Q: How does the starting nanobody sit on its target, a DUF2711 family protein from Bacillus?

Target: MNFDVQEVLSLLETMHFEEGVPILRQLPKPFTSAAFLFHPFVRMPDGWEEQKRKRPFEHIYPSDEEIITMGRPVSWNTVMTICGLRSEKETALALMTAVMALRDEYAQPESAELLNRLYPADLYLPSDDVTSPFLIPGLLDVFRSKGIERCIYYEPVEEKGIFSLNQTAPLDVCGLLQADMIIADEKRRAAFLSMYDSFTTLFLMEDQDMPSVVRAMNWEAVICSDTTCINWFSQ

Starting binder: QLQLVESGGGLVQAGGSLRLSCTASGSTYDMGWFRQGPGKEREFVAYIYWFGGPTYYADSVKGRFTISRDNAKNTLYLQMNSLKSEDTAVYYCAAKLSQKSSVEVWGKGTRVTVSS

Here is the predicted structure of the unmutated complex.
């Protein structure tokens, strides 16, 4: 059955996730599974930053185009080893503390200071607010594998529209993204969004194939259980 | 809109010390001190990454000036020791707003005069 674009938009306009409720208990139909996909850390080619600097002290962050064309993803697991972070939960807390996204009582300043080891390792922080450029090609491939031709996007401050999968490159999607923007296909097989300061992408699927997709795409993720909430990193 | 307010400037004898402060009205990433002497272009003095990580100094101030920050107070400091007449300048605080920003926000400056 072909969905009316307006029907998908209506779904997206009402979609929101409450913090204290498990994700799986608040999924709108037809979605039945969810995962928090970790935004990878970024490694650039040797000497990239030195070539970009105009002043010798500058710390320059690569653009989405530079990340897609020249960057390499580095797993949270690798960063945990480099920085001495003990778990994915501690890594998320460190990142959120570093961008001042947590109240003082929840902040982990000692864990955030471990991220200073990224400088000697020539690594850059993951995307905080929008889906990582490294995840976009695989996410689009998931839609294509389900026979999808068009995706619908919606962001609450009235950014909305449609794009065609066969006419839209991953970099074009990166330029579209905003925090809290939901992207879903015309048949509601899958959807994704990145919440402000989350360093993750919440990925939803109609079927229960989530573990297989995560494995096939070589993604790091928290696959949501019946108890997983938005604050999975504090559970 | 982020605002940066410098303080602590004044008149000091050569060989003396001053401590400059810069308070930000909100969250900042990398921060630095710059200065502009009479008839000169604005020049780099010191820079510090937002985690209290690496610091960098202009050659003319190495060993005499120390940059530091207190993220809980959104405040940047410059401890200036062994001051020389050539350190006379308006000192400016600058800060980045985000990891991705290449553009710095600037304060209005605080004047330091070193008399011989």
């Amino acid at each position: 059955m072909n969905f009316d674009v307006q029907e998908v938009l209506s779904l997206l306009e009402t979609m929101h996730f409450e913090e204290g409720v498990p994700i799986l208990r608040q999924l709108p139909k037809p979605f039945t599974s969810a995962a928090f996909l970790f935004h990878p850390f970024v490694r650039m080619p040797d000497g990239w930053e030195e070539q970009k600097r105009k002043r010798p002290f500058e710390h320059i962050y690569p653009s989405d185009e530079e990340i897609i064309t020249m960057g390499r993803p580095v797993s949270w697991n690798t960063v945990m080893t480099i920085c001495g972070l003990r778990s994915e939960k501690e890594t998320a807390l460190a990142l959120m503390t570093a961008v001042m996204a947590l109240r003082d009582e929840y902040a982990q300043p000692e864990s955030a200071e471990l991220l200073n080891r990224l400088y000697p390792a020539d690594l850059y922080l993951p995307s905080d607010d929008v889906t990582s450029p490294f995840l976009i090609p695989g996410l689009l491939d998931v839609f294509r594998s389900k026979g999808i031709e068009r995706c619908i996007y919606y962001e609450p401050v009235e950014e909305k529209g449609i794009f065609s999968l066969n006419q839209t490159a991953p970099l074009d999607v990166c330029g579209l993204l905003q925090a809290d923007m939901i992207i879903a296909d015309e048949k509601r097989r899958a959807a994704f969004l990145s919440m402000y300061d989350s360093f993750t992408t919440l990925f939803l699927m109609e079927d229960q194939d989530m573990p297989s997709v995560v494995r096939a795409m070589n993604w790091e993720a928290v696959i949501c259980s019946d108890t997983t909430c938005i604050n999975w990193f504090s559970q | 809109q982020l605002q940066l307010v410098e303080s602590g400037g004044g008149l000091v004898q050569a060989g003396g010390s001053l401590r400059l402060s810069c308070t930000a009205s909100g969250s900042t990433y990398d921060m630095g001190w710059f200065r502009q002497g009479p008839g000169k272009e604005r020049e780099f003095v010191a820079y510090i990454y937002w985690f209290g990580g690496p610091t960098y100094y202009a050659d003319s101030v190495k060993g005499r000036f120390t940059i530091s920050r207190d993220n809980a107070k959104n405040t940047l400091y410059l401890q200036m020791n062994s001051l020389k007449s050539e350190d006379t300048a308006v000192y400016y605080c600058a800060a980045k707003l985000s990891q991705k920003s290449s553009v710095e926000v600037w304060g209005k400056g605080t004047r330091v005069t070193v008399s011989s």

A: Binder Phe34, Phe44, Tyr47 and Tyr56 gather around target Phe57, a loop residue. Binder Tyr49, Trp50, Phe51 and Pro54, around CDR2, meet a helical surface that includes target Ala98, Asn116 and Tyr119, while CDR3 reaches target Arg55, His59 and Tyr61. Numbering runs sequentially along each chain, not by an antibody scheme. Every structure and binding effect here is computed rather than measured.

Q: What is the verdict on the first trial, L97E with E104L?

A: Neutral, by prediction, so the starting design stays. Binder position 97 has no stable target contact as leucine or glutamate. Binder Leu104 loses the salt bridge that glutamate makes with target Arg55, while binder Lys100 gains one with target Asp64, which may compensate.

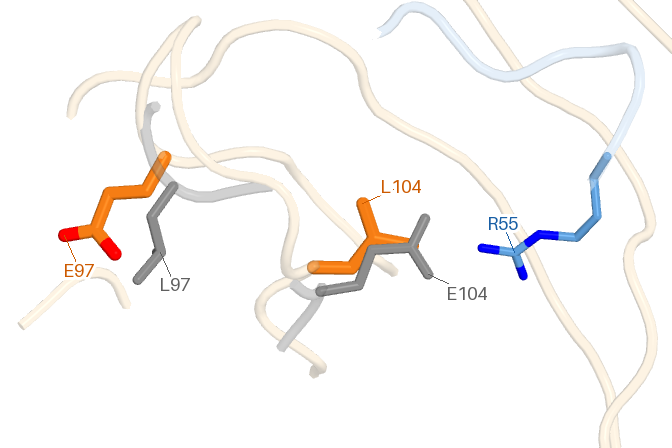
L97E and E104L near target Arg55, with old side chains gray, new ones orange and target residues blue. Dashes in these pictures mark polar contacts in a single prediction; the description keeps to bonds found in a majority of the models.

Q: What do S27W and Q99F do to binding?

A: They are predicted to impair it severely. Binder Ser27 originally rests against target Met100, and binder Gln99 against target Tyr61 and Leu125. The variant cannot be placed reliably. The larger rings may crowd these sites, but this trial cannot separate their effects.

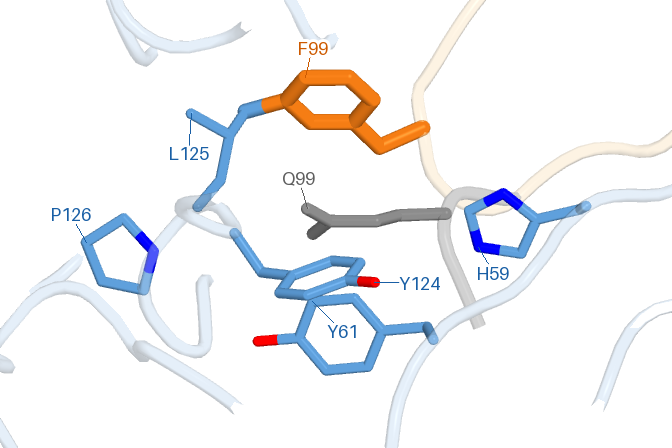
Q99F among target His59, Tyr61, Leu125 and Pro126.

Q: Does K100L leave affinity intact?

A: No, predicted affinity drops. Binder Lys100 lies against target Tyr61, and with leucine the binding pose becomes uncertain. Lysine's reach and positive charge may suit a site with acidic target Asp64 nearby.

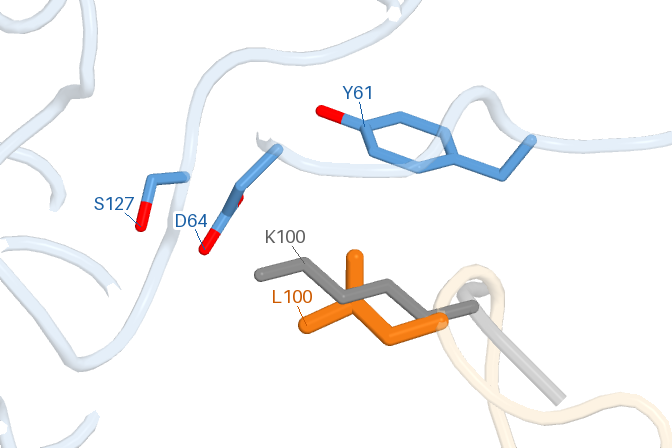
K100L laid onto the earlier design's pose, near target Tyr61, Asp64 and Ser127.

Q: What is the verdict on Y56V?

A: Detrimental to modelled binding. Binder Tyr56 belongs to the aromatic cluster around target Phe57. The smaller valine may cover that ring less well in this design, though there is no dependable pose to confirm it.

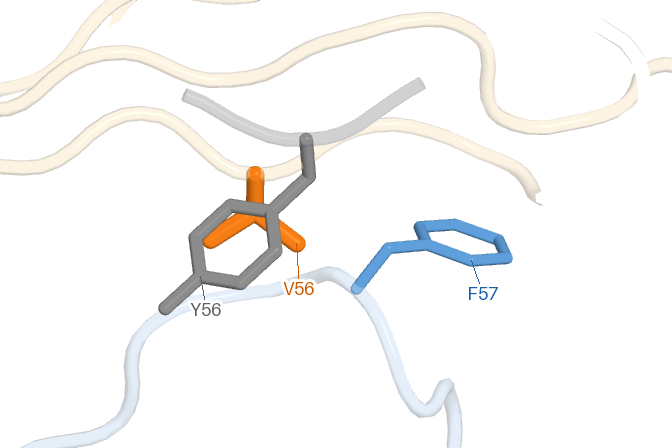
Y56V beside target Phe57.

Q: How does F51I affect binding?

A: It leaves predicted binding about the same and is not kept. Binder Ile51 loses phenylalanine's contact with target Ala112, but still touches target Ala98 and keeps the backbone hydrogen bond to target Asn116. Another hydrophobic side chain apparently does much the same job.

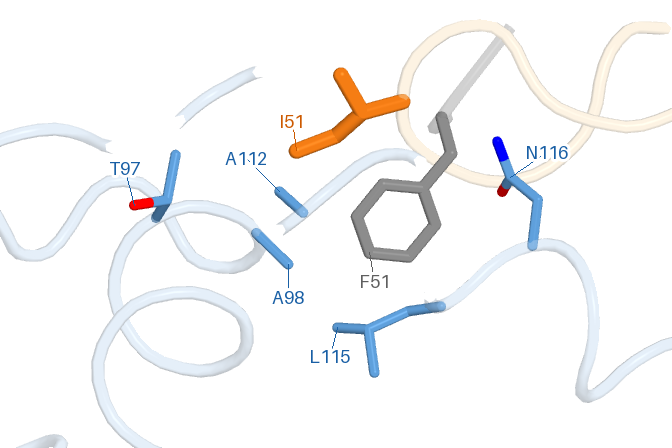
F51I near target Ala98, Ala112 and Asn116.

Q: Does affinity hold up with Q99L?

A: No, computed affinity falls. Binder Gln99 sits against target Tyr61 and Leu125, whereas the leucine variant has no clear placement. Those neighbours might seem to invite a hydrophobic residue, so the loss suggests that glutamine's polar amide or its shape matters.

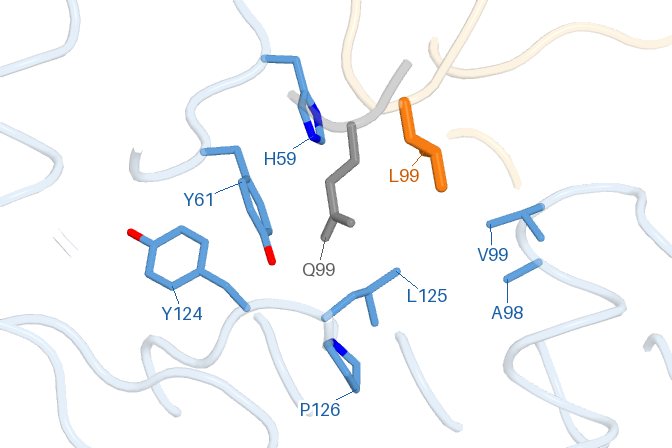
Q99L near target Tyr61, Leu125 and Pro126.

Q: And the verdict on Y49R with F51I?

A: Strongly detrimental in the prediction. Binder Tyr49 originally contacts target His59 and Tyr119, and binder Phe51 meets target Ala98 and Ala112; the variant's contacts cannot be trusted. Since F51I alone is neutral, suspicion falls on exchanging the ring at 49 for a flexible, charged chain, or on the combination.

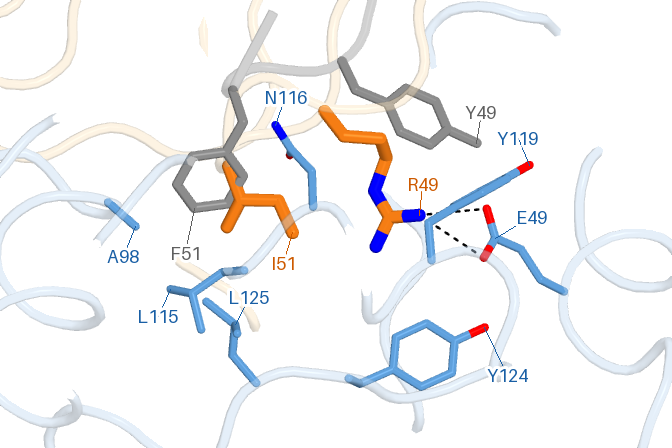
Y49R and F51I with target Ala98, Asn116, Tyr119 and Leu125.

Q: What does S27F do to binding?

A: It sharply weakens predicted binding. The small binder Ser27 fits beside target Met100, and with phenylalanine no convincing pose emerges. A bulky ring here may disturb how CDR1 settles against the target.

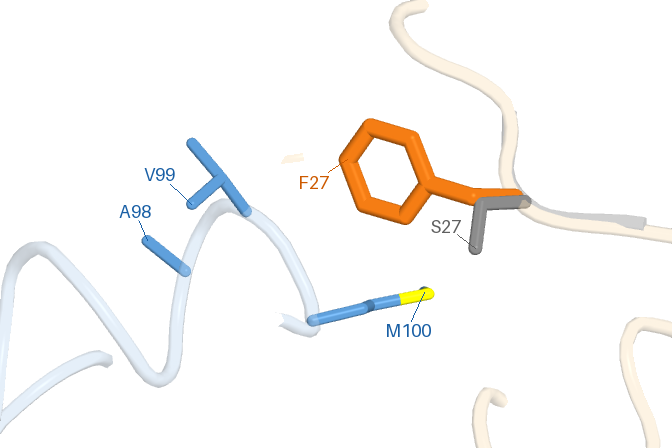
S27F laid onto the earlier design's pose, beside target Ala98, Val99 and Met100.

Q: Is affinity intact after T28M?

A: Yes, predicted affinity is roughly unchanged, and the substitution is not carried forward. Binder Thr28 only grazes target Met100, and methionine finds no lasting contact, suggesting a peripheral position. Binder Phe51 also loses touch with target Ala112, at no evident cost.

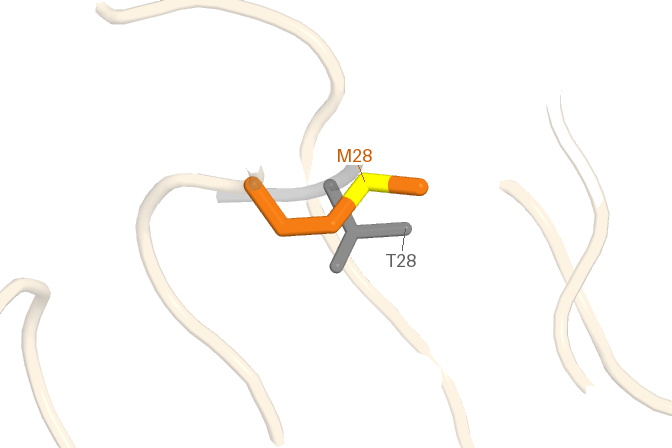
T28M, with no target residue close enough to be drawn.

Q: What is the verdict on Y47S?

A: Highly detrimental, as computed. Binder Tyr47 presses against target Phe57, and the serine variant has no well-defined pose. Removing the ring probably takes a wall out of the pocket that holds this hydrophobic target residue.

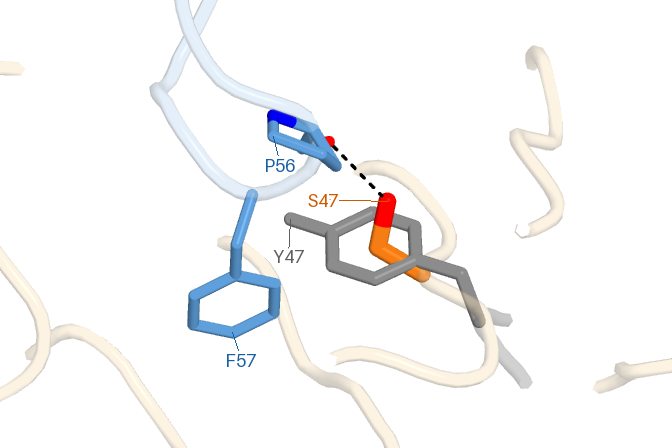
Y47S beside target Pro56 and Phe57.

Q: What do W50G and F51Y do to binding?

A: They greatly enhance predicted binding, and this becomes the best design so far. Binder Trp50's contacts with target Ala98 and Leu125 disappear, and glycine merely brushes target Tyr119. Binder Tyr51 keeps phenylalanine's contacts and adds target Thr97 and Glu113. Elsewhere, binder Gly52 gains a backbone hydrogen bond to target Asn116, binder Tyr49 meets target Glu58, and binder Asn71 reaches target Met100.

Removing tryptophan's bulk may let the loop settle against the helices, where tyrosine's hydroxyl suits polar neighbours. Neither substitution is tested alone, so the credit belongs to the pair.

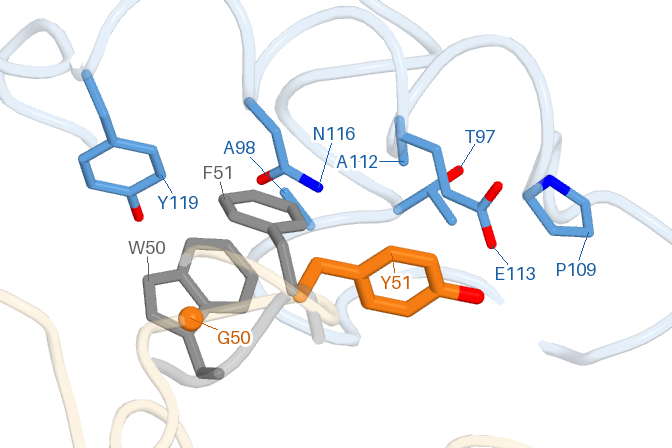
W50G and F51Y with target Thr97, Ala98, Ala112, Glu113, Asn116 and Tyr119.

Q: On this new background, does Y56V leave affinity unchanged?

A: No, predicted affinity actually increases, and Y56V joins the best design so far. Valine touches target Phe57, as tyrosine does. Binder Lys100 gains packing against target Ser127, while binder Tyr49 stops packing against target Phe57 and Glu58. These shifts do not clearly explain the gain, but the contrast with the earlier Y56V trial shows that a substitution's effect can depend on its background.

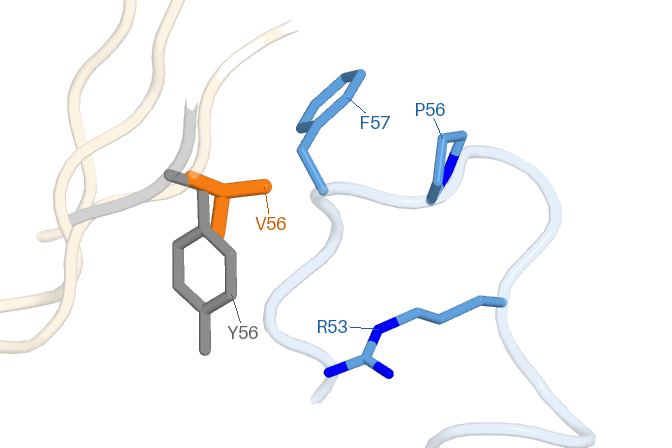
Y56V near target Arg53, Pro56 and Phe57.

Q: What is the verdict on S27F with P54M?

A: Very detrimental to expected binding. Binder Phe27 touches target Ala98 and Val99 as well as Met100, and binder Met54 retains proline's contact with target Tyr119. However, binder Tyr51 loses target Thr97, and binder Lys100 loses its hydrogen bond and packing with target Ser127. Extra local contact may come at the expense of the wider fit, though each substitution's share is unknown.

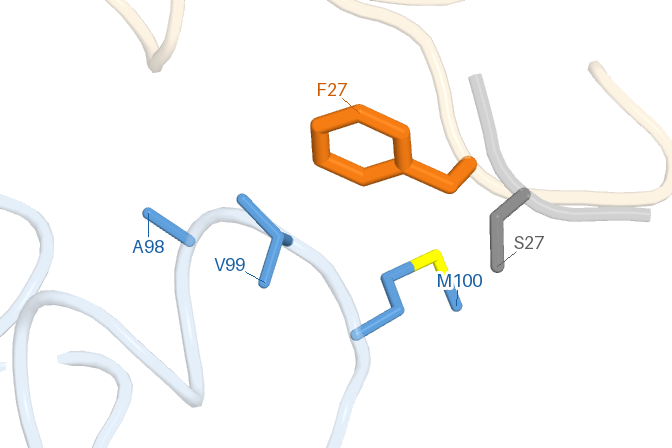
S27F against target Ala98, Val99 and Met100.

Q: How do Y51M and G52A affect binding?

A: They greatly impair modelled binding. Binder Met51 keeps target Thr97 and Ala98, but loses target Ala112, Glu113 and the backbone hydrogen bond to Asn116. Binder Ala52 keeps its own bond to target Asn116 and touches Glu113, and binder Gly53 adds a backbone bond to that asparagine. These gains apparently cannot offset the missing ring and binder Val56's lost contact with target Phe57. Either substitution could be responsible.

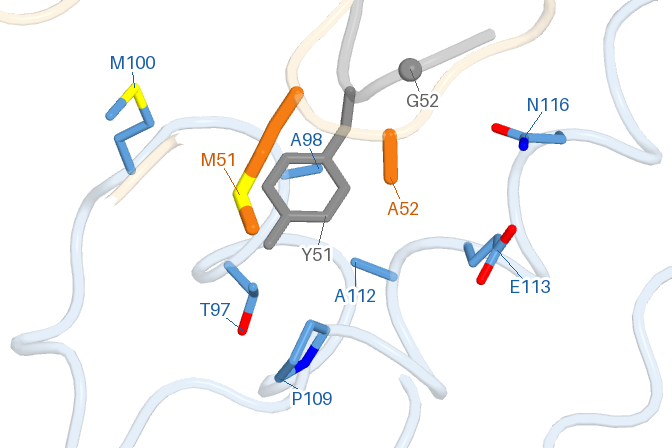
Y51M and G52A near target Thr97, Ala98, Ala112, Glu113 and Asn116.

Q: Does P54E preserve affinity?

A: No, predicted affinity drops steeply. Binder Glu54 still touches target Tyr119, but binder Asp30 loses its hydrogen bond and packing with target His59, and binder Tyr51 trades target Thr97 for Leu125. Proline's rigid, nonpolar ring may hold the loop in a way that flexible, charged glutamate cannot.

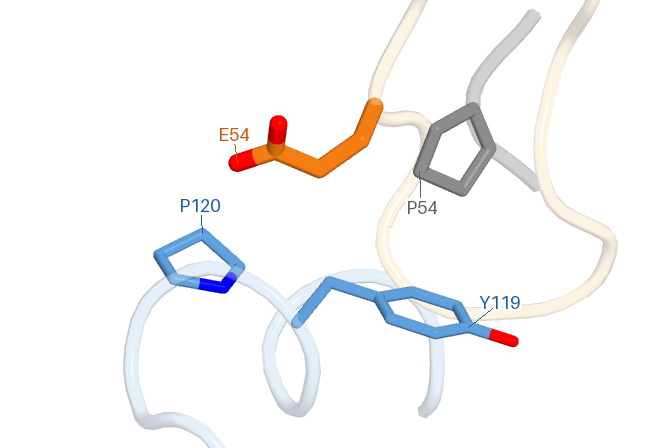
P54E beside target Tyr119 and Pro120.

Q: What is the verdict on Y49R alone?

A: Strongly detrimental, by prediction. Binder Tyr49 lies against target His59 and Tyr119 and hydrogen-bonds to the backbone of target Phe57 and Glu58. With arginine, the binder has no reliable placement. Arginine can donate hydrogen bonds, but probably cannot reproduce the geometry of a ring tipped with a hydroxyl.

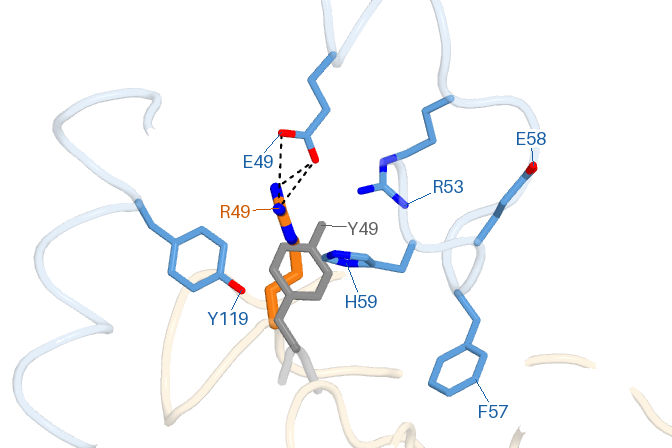
Y49R among target Phe57, Glu58, His59 and Tyr119.

Q: Which design comes out best overall?

A: The one carrying W50G, F51Y and Y56V. Its predicted binding is far better than the starting design's, with moderate confidence in the modelled interface.

Final binder: QLQLVESGGGLVQAGGSLRLSCTASGSTYDMGWFRQGPGKEREFVAYIYGYGGPTVYADSVKGRFTISRDNAKNTLYLQMNSLKSEDTAVYYCAAKLSQKSSVEVWGKGTRVTVSS

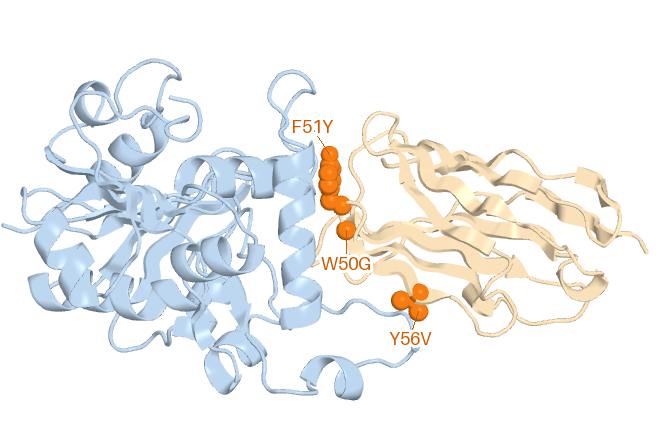
The whole final complex, target pale blue and binder pale orange, with side chains that differ from the start as orange spheres.

Q: What does this target want from a binder?

A: The predictions favor a hydrophobic pocket for target Phe57, built from binder Phe34, Phe44 and Tyr47, with valine preferred at 56 only once Gly50 and Tyr51 are present. They favor that pair at the target helices, where binder residues 51 and 52 make backbone hydrogen bonds to target Asn116. They also favor keeping binder Tyr49 against target His59 and Tyr119, and binder Pro54 against that same tyrosine. Beside target Tyr61, the long, polar binder Gln99 and Lys100 fare better than leucine; in the final model they hydrogen-bond to the backbone of target Pro126 and to target Ser127, respectively.

On the binder, the predictions argue against bulky aromatics at 27, serine at 47, arginine at 49, glutamate at 54, and Met51 paired with Ala52. Positions 28, 97 and 104 appear more tolerant, at least for the substitutions tried.